Biochemist: How does a binder cover a site where greasy side chains lie among charged groups and glycines that offer little but backbone? The target is an archaeal NIF system FeS cluster assembly NifU C-terminal domain-containing protein, possibly just one domain of it.

The target sequence: MDDDILEQYRREAAAAMEVEAQRRIAESSDLELDERLRNTSLYEIEDLVPALLARLGQVRAALDGHGGGIAVTSSEQKEDGLHLVLDLTGACLSCGAAPGTLQGVKDDLENDDEIAKISFCASLLDTFDDLGREFILAHGQVDFV

The starting 64-residue minibinder: GRAEAEAKALYQALVQLFIEYAIIIASLSDEEKKEYRKKFQPLFRKEYREYLKAEKEAERRERQ

Here is the predicted structure of the unmutated complex.
């Protein structure tokens, strides 16, 4: 019974992800820009946000679908790479999905050799419900500043 | 160990549930979001309890 509900949920998620992927294919000019940004050093880019979004995996669909995004609140180049403090913007923060979104963003971005550390504004914790806050603080591998 | 790997796998599944939830509700109307949230919260809470059990078991085995 619980497995049936979980399986239905995952099928619906897969369908939604497919729709989002088709939407992005239809906007091929965005795909070309993303590829260009992924191949450009972050040290050479003035506006980091489009370049960071281009580096995201499936979590990008969650942000785009909600009309949300990321903002860079601080950027510091250290000897091991870029240290970025990010904020999330838009309606996706209010949907209760933000804890997984934060972890997904951190995981995807830290795969880039130029990014040493991703942290998030501590004010984001105020947007989570009690369960989400407990989950990300107790078990997440996400830093807040 | 094996218990630690299981707990890590359950943690990653919870993260995936959140991401999938965010993608699903992005295509829904405000009213549909309310109804879907009613389904998601109990499901997540149940899976979270299973993760907590696995994490506690991993800690117990490490002490042995």
């Amino acid at each position: 019974m619980d497995d049936d509900i979980l399986e239905q949920y995952r099928r619906e998620a897969a369908a939604a992800m497919e729709v989002e992927a088709q939407r992005r294919i239809a906007e091929s000019s965005d795909l070309e820009l993303d590829e260009r940004l992924r191949n450009t050093s972050l040290y050479e880019i003035e506006d980091l946000v489009p370049a960071l979004l281009a580096r995201l995996g499936q979590v990008r669909a969650a942000l785009d679908g909600h009309g949300g995004g990321i903002a860079v609140t601080s950027s510091e180049q250290k000897e091991d790479g870029l240290h970025l403090v990010l904020d999330l913007t838009g309606a996706c923060l209010s949907c209760g999905a933000a804890p997984g979104t934060l972890q997904g963003v951190k995981d995807d971005l830290e795969n880039d050799d130029e990014i040493a550390k991703i942290s998030f504004c501590a004010s984001l914790l105020d947007t989570f419900d009690d369960l989400g806050r407990e989950f990300i603080l107790a078990h997440g591998q996400v830093d807040f500043v | 160990g094996r218990a630690e790997a299981e707990a890590k796998a359950l943690y990653q599944a919870l993260v995936q549930l959140f991401i999938e939830y965010a993608i699903i509700i992005a295509s829904l109307s405000d009213e549909e979001k309310k109804e879907y949230r009613k389904k998601f919260q109990p499901l997540f809470r149940k899976e979270y309890r299973e993760y907590l059990k696995a994490e506690k078991e991993a800690e117990r085995r490490e002490r042995q």

Structural biologist: It presents two helices to that mixed surface. All structures here are predictions, and effects on binding are inferred from scoring their interfaces, not measured. Each step is compared with the working design, the best so far.

Biochemist: The first edits to the binder are Ile19Val/Phe40Leu. Ile19 rests against target Gln58 and Gly100, and Phe40 against target Tyr9. What happens?

Structural biologist: The result is inferior by the score, so the start remains the working design. No reliable complex is predicted. Both side chains shrink, which may leave hydrophobic surface poorly covered.

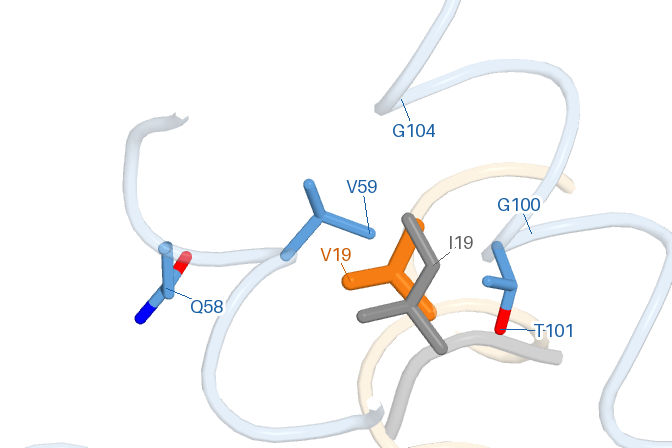
Ile19Val near target Gln58, Val59 and Gly100, with the old side chain gray, the new one orange and target residues blue. Dashes in these pictures mark polar contacts in a single prediction; the text counts only contacts that most of the models share.

Biochemist: What about Leu14Phe/Arg37Asn? Leu14, in the first helix, meets target Phe135, while Arg37, in the second, grazes target Cys95.

Structural biologist: By the score, that pair is inferior, and the binder's placement is uncertain. A ring might crowd position 14, but no contacts are available to confirm it.

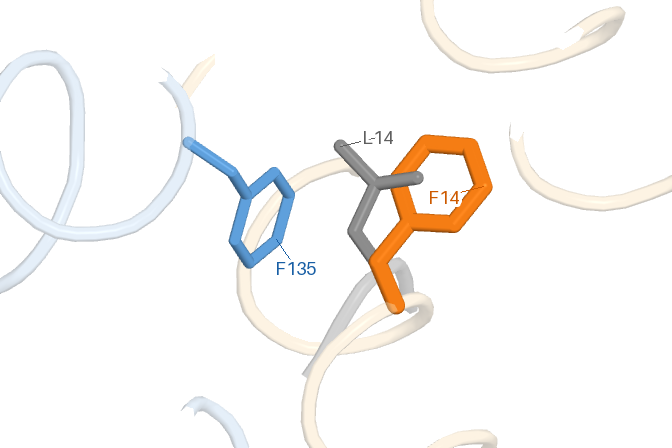
Leu14Phe beside target Phe135.

Biochemist: And Glu20Ala/Tyr51Arg? Glu20 lies against target Tyr9 and Ala13 and forms a salt bridge with Arg10. Binder Tyr51 touches and hydrogen-bonds to target His139.

Structural biologist: This step scores as inferior, with no dependable pose. Alanine cannot form the salt bridge, and arginine lacks tyrosine's ring, so either could be responsible.

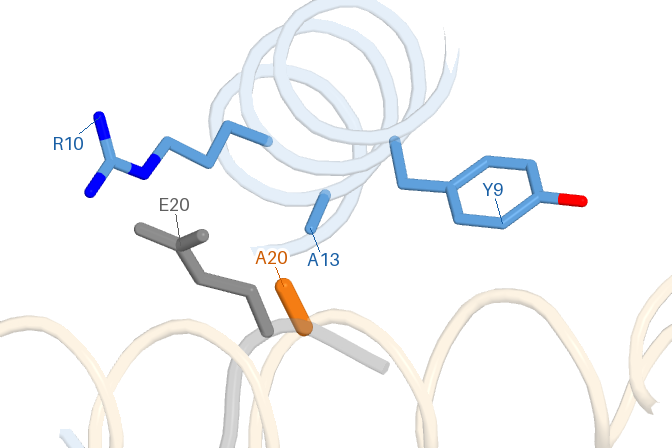
Glu20Ala with target Tyr9, Arg10 and Ala13.

Biochemist: Next is Tyr21Arg/Ile24Leu. Tyr21 contacts target Ala97 and has a backbone hydrogen bond with target Tyr9. Ile24 sits against target Tyr9, Glu12 and Ala13.

Structural biologist: The score marks it inferior, and the predicted arrangement is unreliable. Losing a ring or moving a branch point may spoil the fit around target Tyr9.

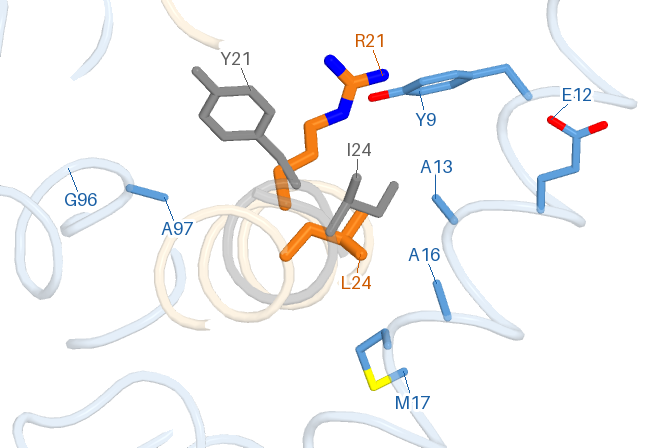
Tyr21Arg/Ile24Leu among target Tyr9, Glu12, Ala13 and Ala97.

Biochemist: How does Phe18His/Ile25Val fare? Phe18 covers target Ala97, Pro99, Gly100 and Phe135, and Ile25 meets target His66 and Cys95.

Structural biologist: It is far superior by the score and becomes the working design. His18 hydrogen-bonds to the backbone of target Ala97 and Gly100 while nestling against Ala98, Pro99, Gly100 and Phe135. Val25 only brushes target Ser94, and binder Arg37 gains a salt bridge to target Asp129. Histidine probably suits this spot because it keeps a flat ring while satisfying backbone polar groups, though the two edits are not separated.

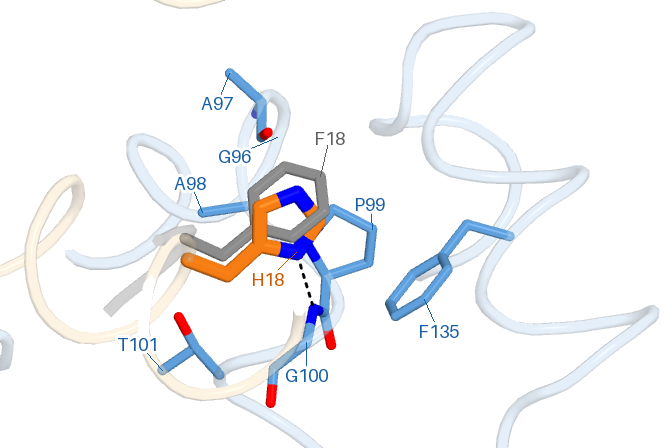
Phe18His beside target Ala97, Pro99, Gly100 and Phe135.

Biochemist: Then comes His18Gln/Tyr21Phe. His18 has those backbone bonds, and Tyr21 now touches target Tyr9, Ala97 and Ala98.

Structural biologist: That variant is inferior by the score. Gln18 bonds to target Gly100 but not Ala97, Phe21 finds no stable partner, and binder Leu17 loses target Tyr9. The histidine ring, the tyrosine hydroxyl or both may help seat the first helix.

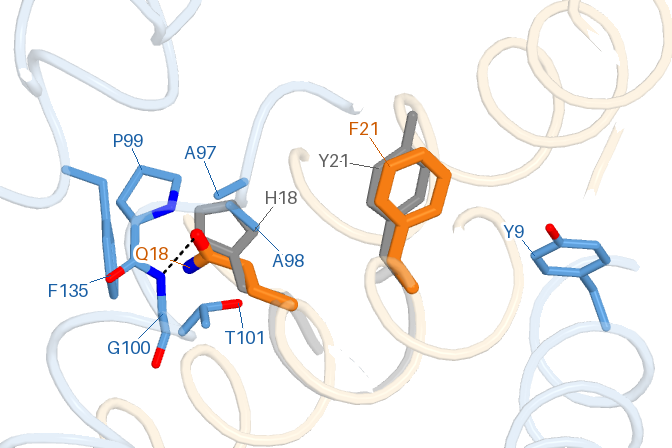
His18Gln/Tyr21Phe with target Tyr9, Ala97 and Gly100.

Biochemist: What of Ile19Leu/Arg37His? Ile19 currently meets target Val59, and Arg37 touches target Ala97 besides pairing with Asp129.

Structural biologist: It scores as far inferior, and the binder cannot be placed with confidence. Histidine is shorter than arginine and mostly neutral, so it probably cannot replace the salt bridge. Leucine's shape may also fit poorly.

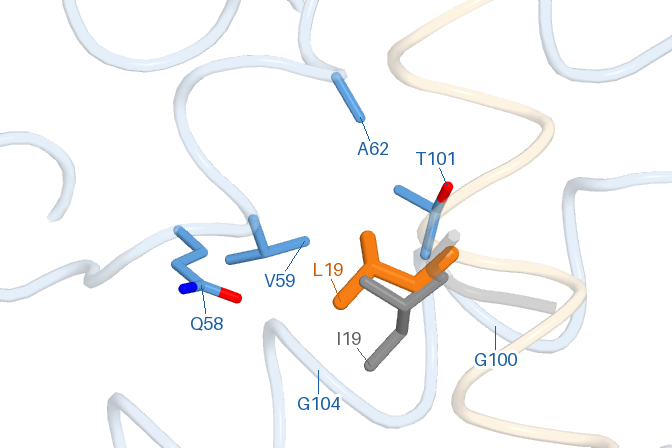
Ile19Leu near target Gln58, Val59 and Gly100.

Biochemist: Consider Glu20Tyr/Gln41His. Glu20 contacts target Tyr9, Arg10 and Ala13, and Gln41 hydrogen-bonds to target Asp129.

Structural biologist: The outcome is inferior by the score. His41 keeps its bond, but Tyr20 lies against target Met17, without the Arg10 salt bridge. Binder Leu17 loses target Tyr9, and His18 its bond to target Ala97. The missing charge pair is a plausible cause.

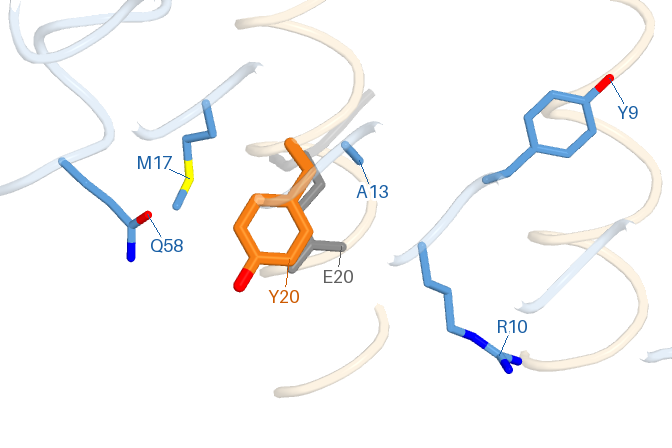
Glu20Tyr with target Tyr9, Arg10 and Met17.

Biochemist: And Val25Leu/Tyr48Glu? Val25 hardly reaches target Ser94. Tyr48 spans target Leu131, Glu134, Phe135 and His139, hydrogen-bonding to the glutamate and histidine.

Structural biologist: Inferior, by the score. Leu25 reaches target Cys95, but Glu48 retains only target Leu131, and target Asp129 pairs with binder Arg45 instead of Arg37. Replacing a broad ring with an acid near target Glu134 likely costs packing and adds repulsion.

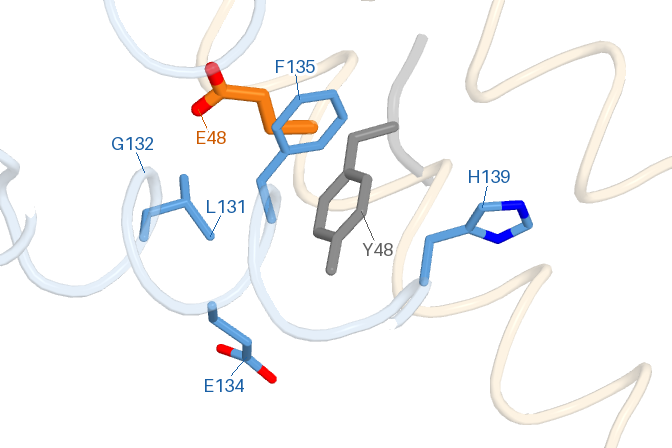
Tyr48Glu facing target Leu131, Glu134, Phe135 and His139.

Biochemist: Now Arg37Ile/Leu43Ser. Arg37 pairs with target Asp129, and Leu43 leans on target Ile5 and Leu6.

Structural biologist: The score rates this far inferior. Neither new residue holds a consistent contact, and binder His18 loses its bond to target Ala97. The second helix seems to give up both a charged and a hydrophobic anchor.

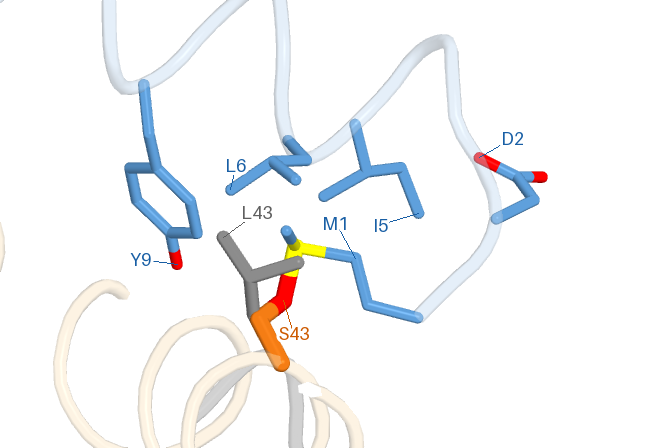
Leu43Ser near target Ile5, Leu6 and Tyr9.

Biochemist: What follows from Leu14Phe/Gln41Phe? Leu14 touches target Phe135, and Gln41 bonds to target Asp129.

Structural biologist: A far inferior design by the score, with no trustworthy pose. Phenylalanine's side chain cannot hydrogen-bond to the aspartate. Both variants containing Leu14Phe fare poorly, which suggests crowding, although each carries another edit.

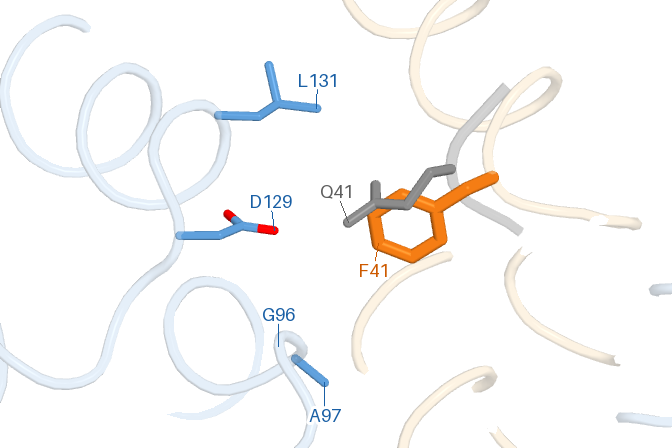
Gln41Phe beside target Asp129 and Leu131.

Biochemist: How about Arg37Lys/Tyr51Phe? Arg37 contacts target Ala97 and Asp129, and Tyr51 offers its ring and a hydrogen bond to target His139.

Structural biologist: The score is essentially unchanged, and the working design stays. Lys37 preserves the salt bridge, and Phe51 still rests on the histidine. Charge at 37 and a ring at 51 appear to matter more than the exact residues.

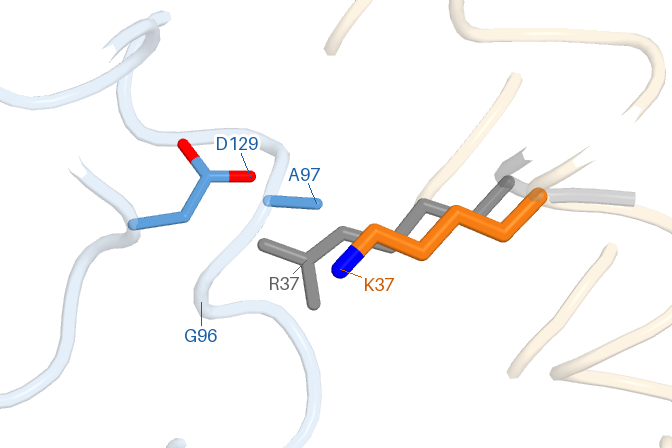
Arg37Lys with target Gly96, Ala97 and Asp129.

Biochemist: Take Tyr48Val/Leu52Ser. Tyr48 covers target Leu131, Glu134, Phe135 and His139, while Leu52 just skims that histidine.

Structural biologist: This one is far inferior by the score, and its docking is uncertain. Valine is probably too small to span the patch, and both replacements favor a helix less than the residues they displace.

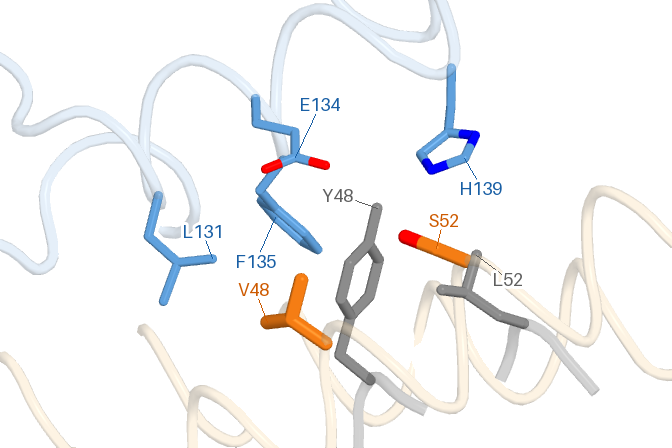
Tyr48Val/Leu52Ser opposite target Leu131, Glu134, Phe135 and His139.

Biochemist: And Gln16Arg/Tyr21Leu? Gln16 hydrogen-bonds to target Gln58, and Tyr21 lies against target Tyr9, Ala97 and Ala98.

Structural biologist: By the score it is far inferior. No convincing complex emerges, so contacts cannot explain why. Every replacement of Tyr21 so far accompanies a decline, hinting that tyrosine fits there.

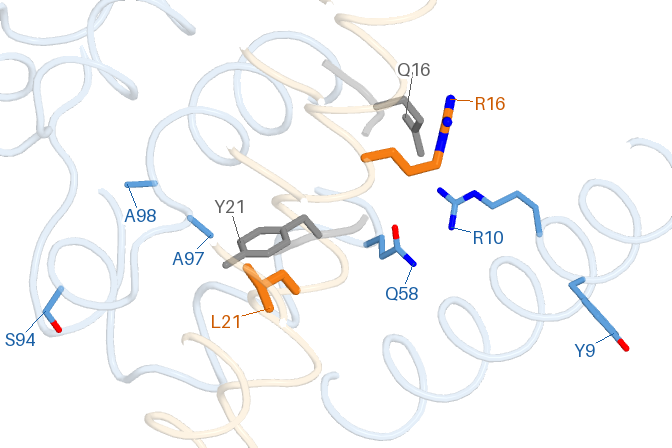
Gln16Arg/Tyr21Leu near target Tyr9, Arg10, Gln58 and Ala97.

Biochemist: What about Gln16Asn/His18Gln? The old residues bond to target Gln58 and to the target backbone at Ala97 and Gly100, respectively.

Structural biologist: The pair scores as far inferior. Asn16 has no lasting contact, perhaps because it is one carbon shorter. Gln18 keeps the packing but bonds only to target Gly100. The two lost hydrogen bonds may add up.

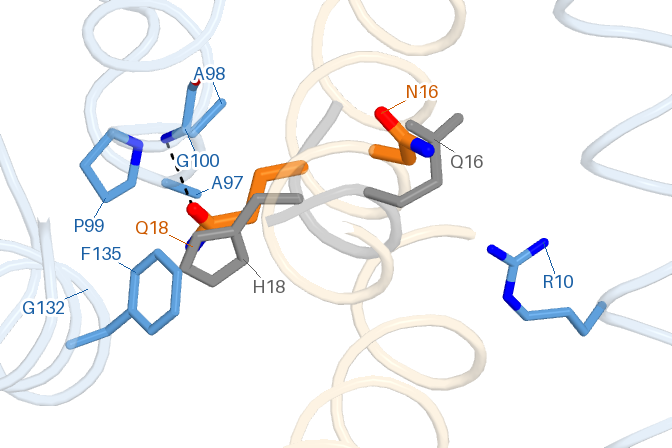
Gln16Asn/His18Gln with target Ala97, Gly100 and Phe135.

Biochemist: Next, Leu14Lys/Lys46Arg. Leu14 meets target Phe135, and Lys46 forms a salt bridge with target Asp2.

Structural biologist: It comes out far inferior by the score. Both new residues keep those partners, so their own contacts do not explain it. Elsewhere, binder His18 loses its bond to target Ala97, and Arg37 its bridge to target Asp129. A charge beside the target's phenylalanine may unsettle the region.

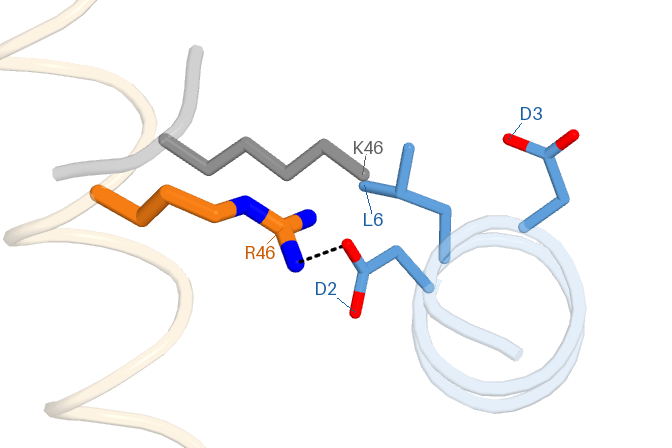
Lys46Arg beside target Asp2, Asp3 and Leu6.

Biochemist: What does Tyr11Phe/Ala26Gln do? Tyr11 touches target Gln103, Phe135, His139 and Gly140, hydrogen-bonding to the glutamine. Ala26 scarcely reaches target Ala61 and Ala62.

Structural biologist: It is superior by the score, and both edits enter the working design. Phe11 keeps the packing without the hydrogen bond. Gln26 bonds to the backbone of target Ala61 and Gly65, touches Ala62 and has a backbone hydrogen bond with His66. Binder Tyr21 loses its packing against target Tyr9. Glutamine's reach toward the end of a target helix may explain the gain, but neither edit is tested alone.

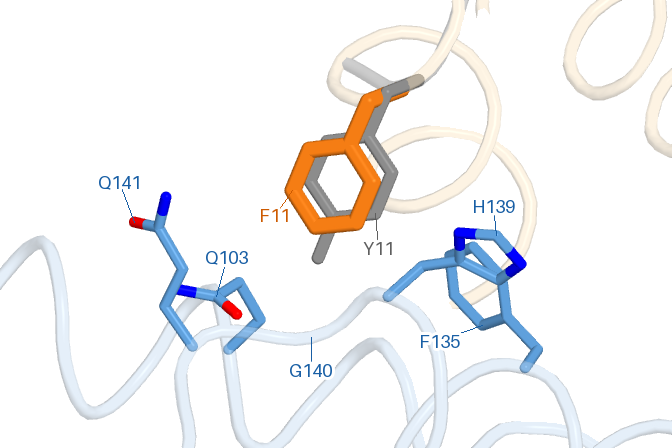
Tyr11Phe among target Gln103, Phe135, His139 and Gly140.

Biochemist: And His18Phe/Gln41Arg? His18 bonds to target Ala97 and Gly100, with a further backbone bond involving Thr101. Gln41 bonds to target Asp129.

Structural biologist: The score finds it far inferior. Arg41 makes a salt bridge with that aspartate, while Phe18 touches target Ala97, Gly100, Gly132 and Phe135 without hydrogen bonds. Binder Leu17 and Glu20 lose target Tyr9. This supports a need for a polar ring at 18, though arginine could contribute.

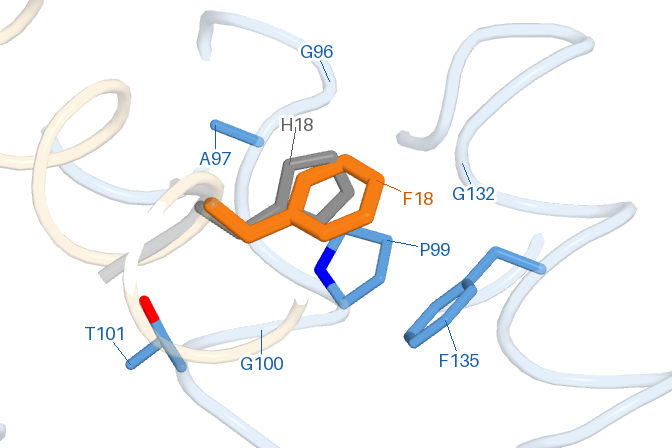
His18Phe near target Ala97, Gly100, Gly132 and Phe135.

Biochemist: Which design is best overall?

Structural biologist: The one carrying Tyr11Phe/Phe18His/Ile25Val/Ala26Gln. It is far superior to the start by the score, and its interface is predicted with confidence.

Its sequence: GRAEAEAKALFQALVQLHIEYAIIVQSLSDEEKKEYRKKFQPLFRKEYREYLKAEKEAERRERQ

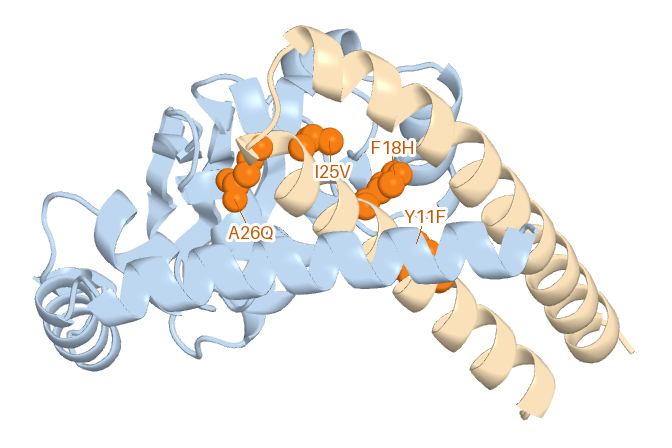
The whole final complex, with the target pale blue, the binder pale orange and side chains that differ from the start as orange spheres.

Biochemist: So what does this target want from a binder?

Structural biologist: The predictions favor polar side chains that reach its backbone: histidine at binder position 18 for target Ala97 and Gly100, and glutamine at 26 for target Ala61 and Gly65. Around target Phe135 and His139, they favor hydrophobic cover from binder Phe11, Leu14, Phe44, Tyr48 and a ring at 51, with the hydroxyls at 11 and 51 apparently dispensable. Binder Leu17, Tyr21, Ile24, Phe40 and Leu43 gather around target Tyr9, while Ile19 fits against target Gln58 and Val59.

They also favor matched polar partners: binder Glu20 for target Arg10, Gln16 for target Gln58, and arginine or lysine at 37, with Gln41, for target Asp129.

Because the edits come in pairs, these preferences are inferences. With that caution, the predictions argue against shrinking 43 or 48, putting bulk or charge at 14, removing the charges at 20 and 37, or replacing binder His18 or Tyr21.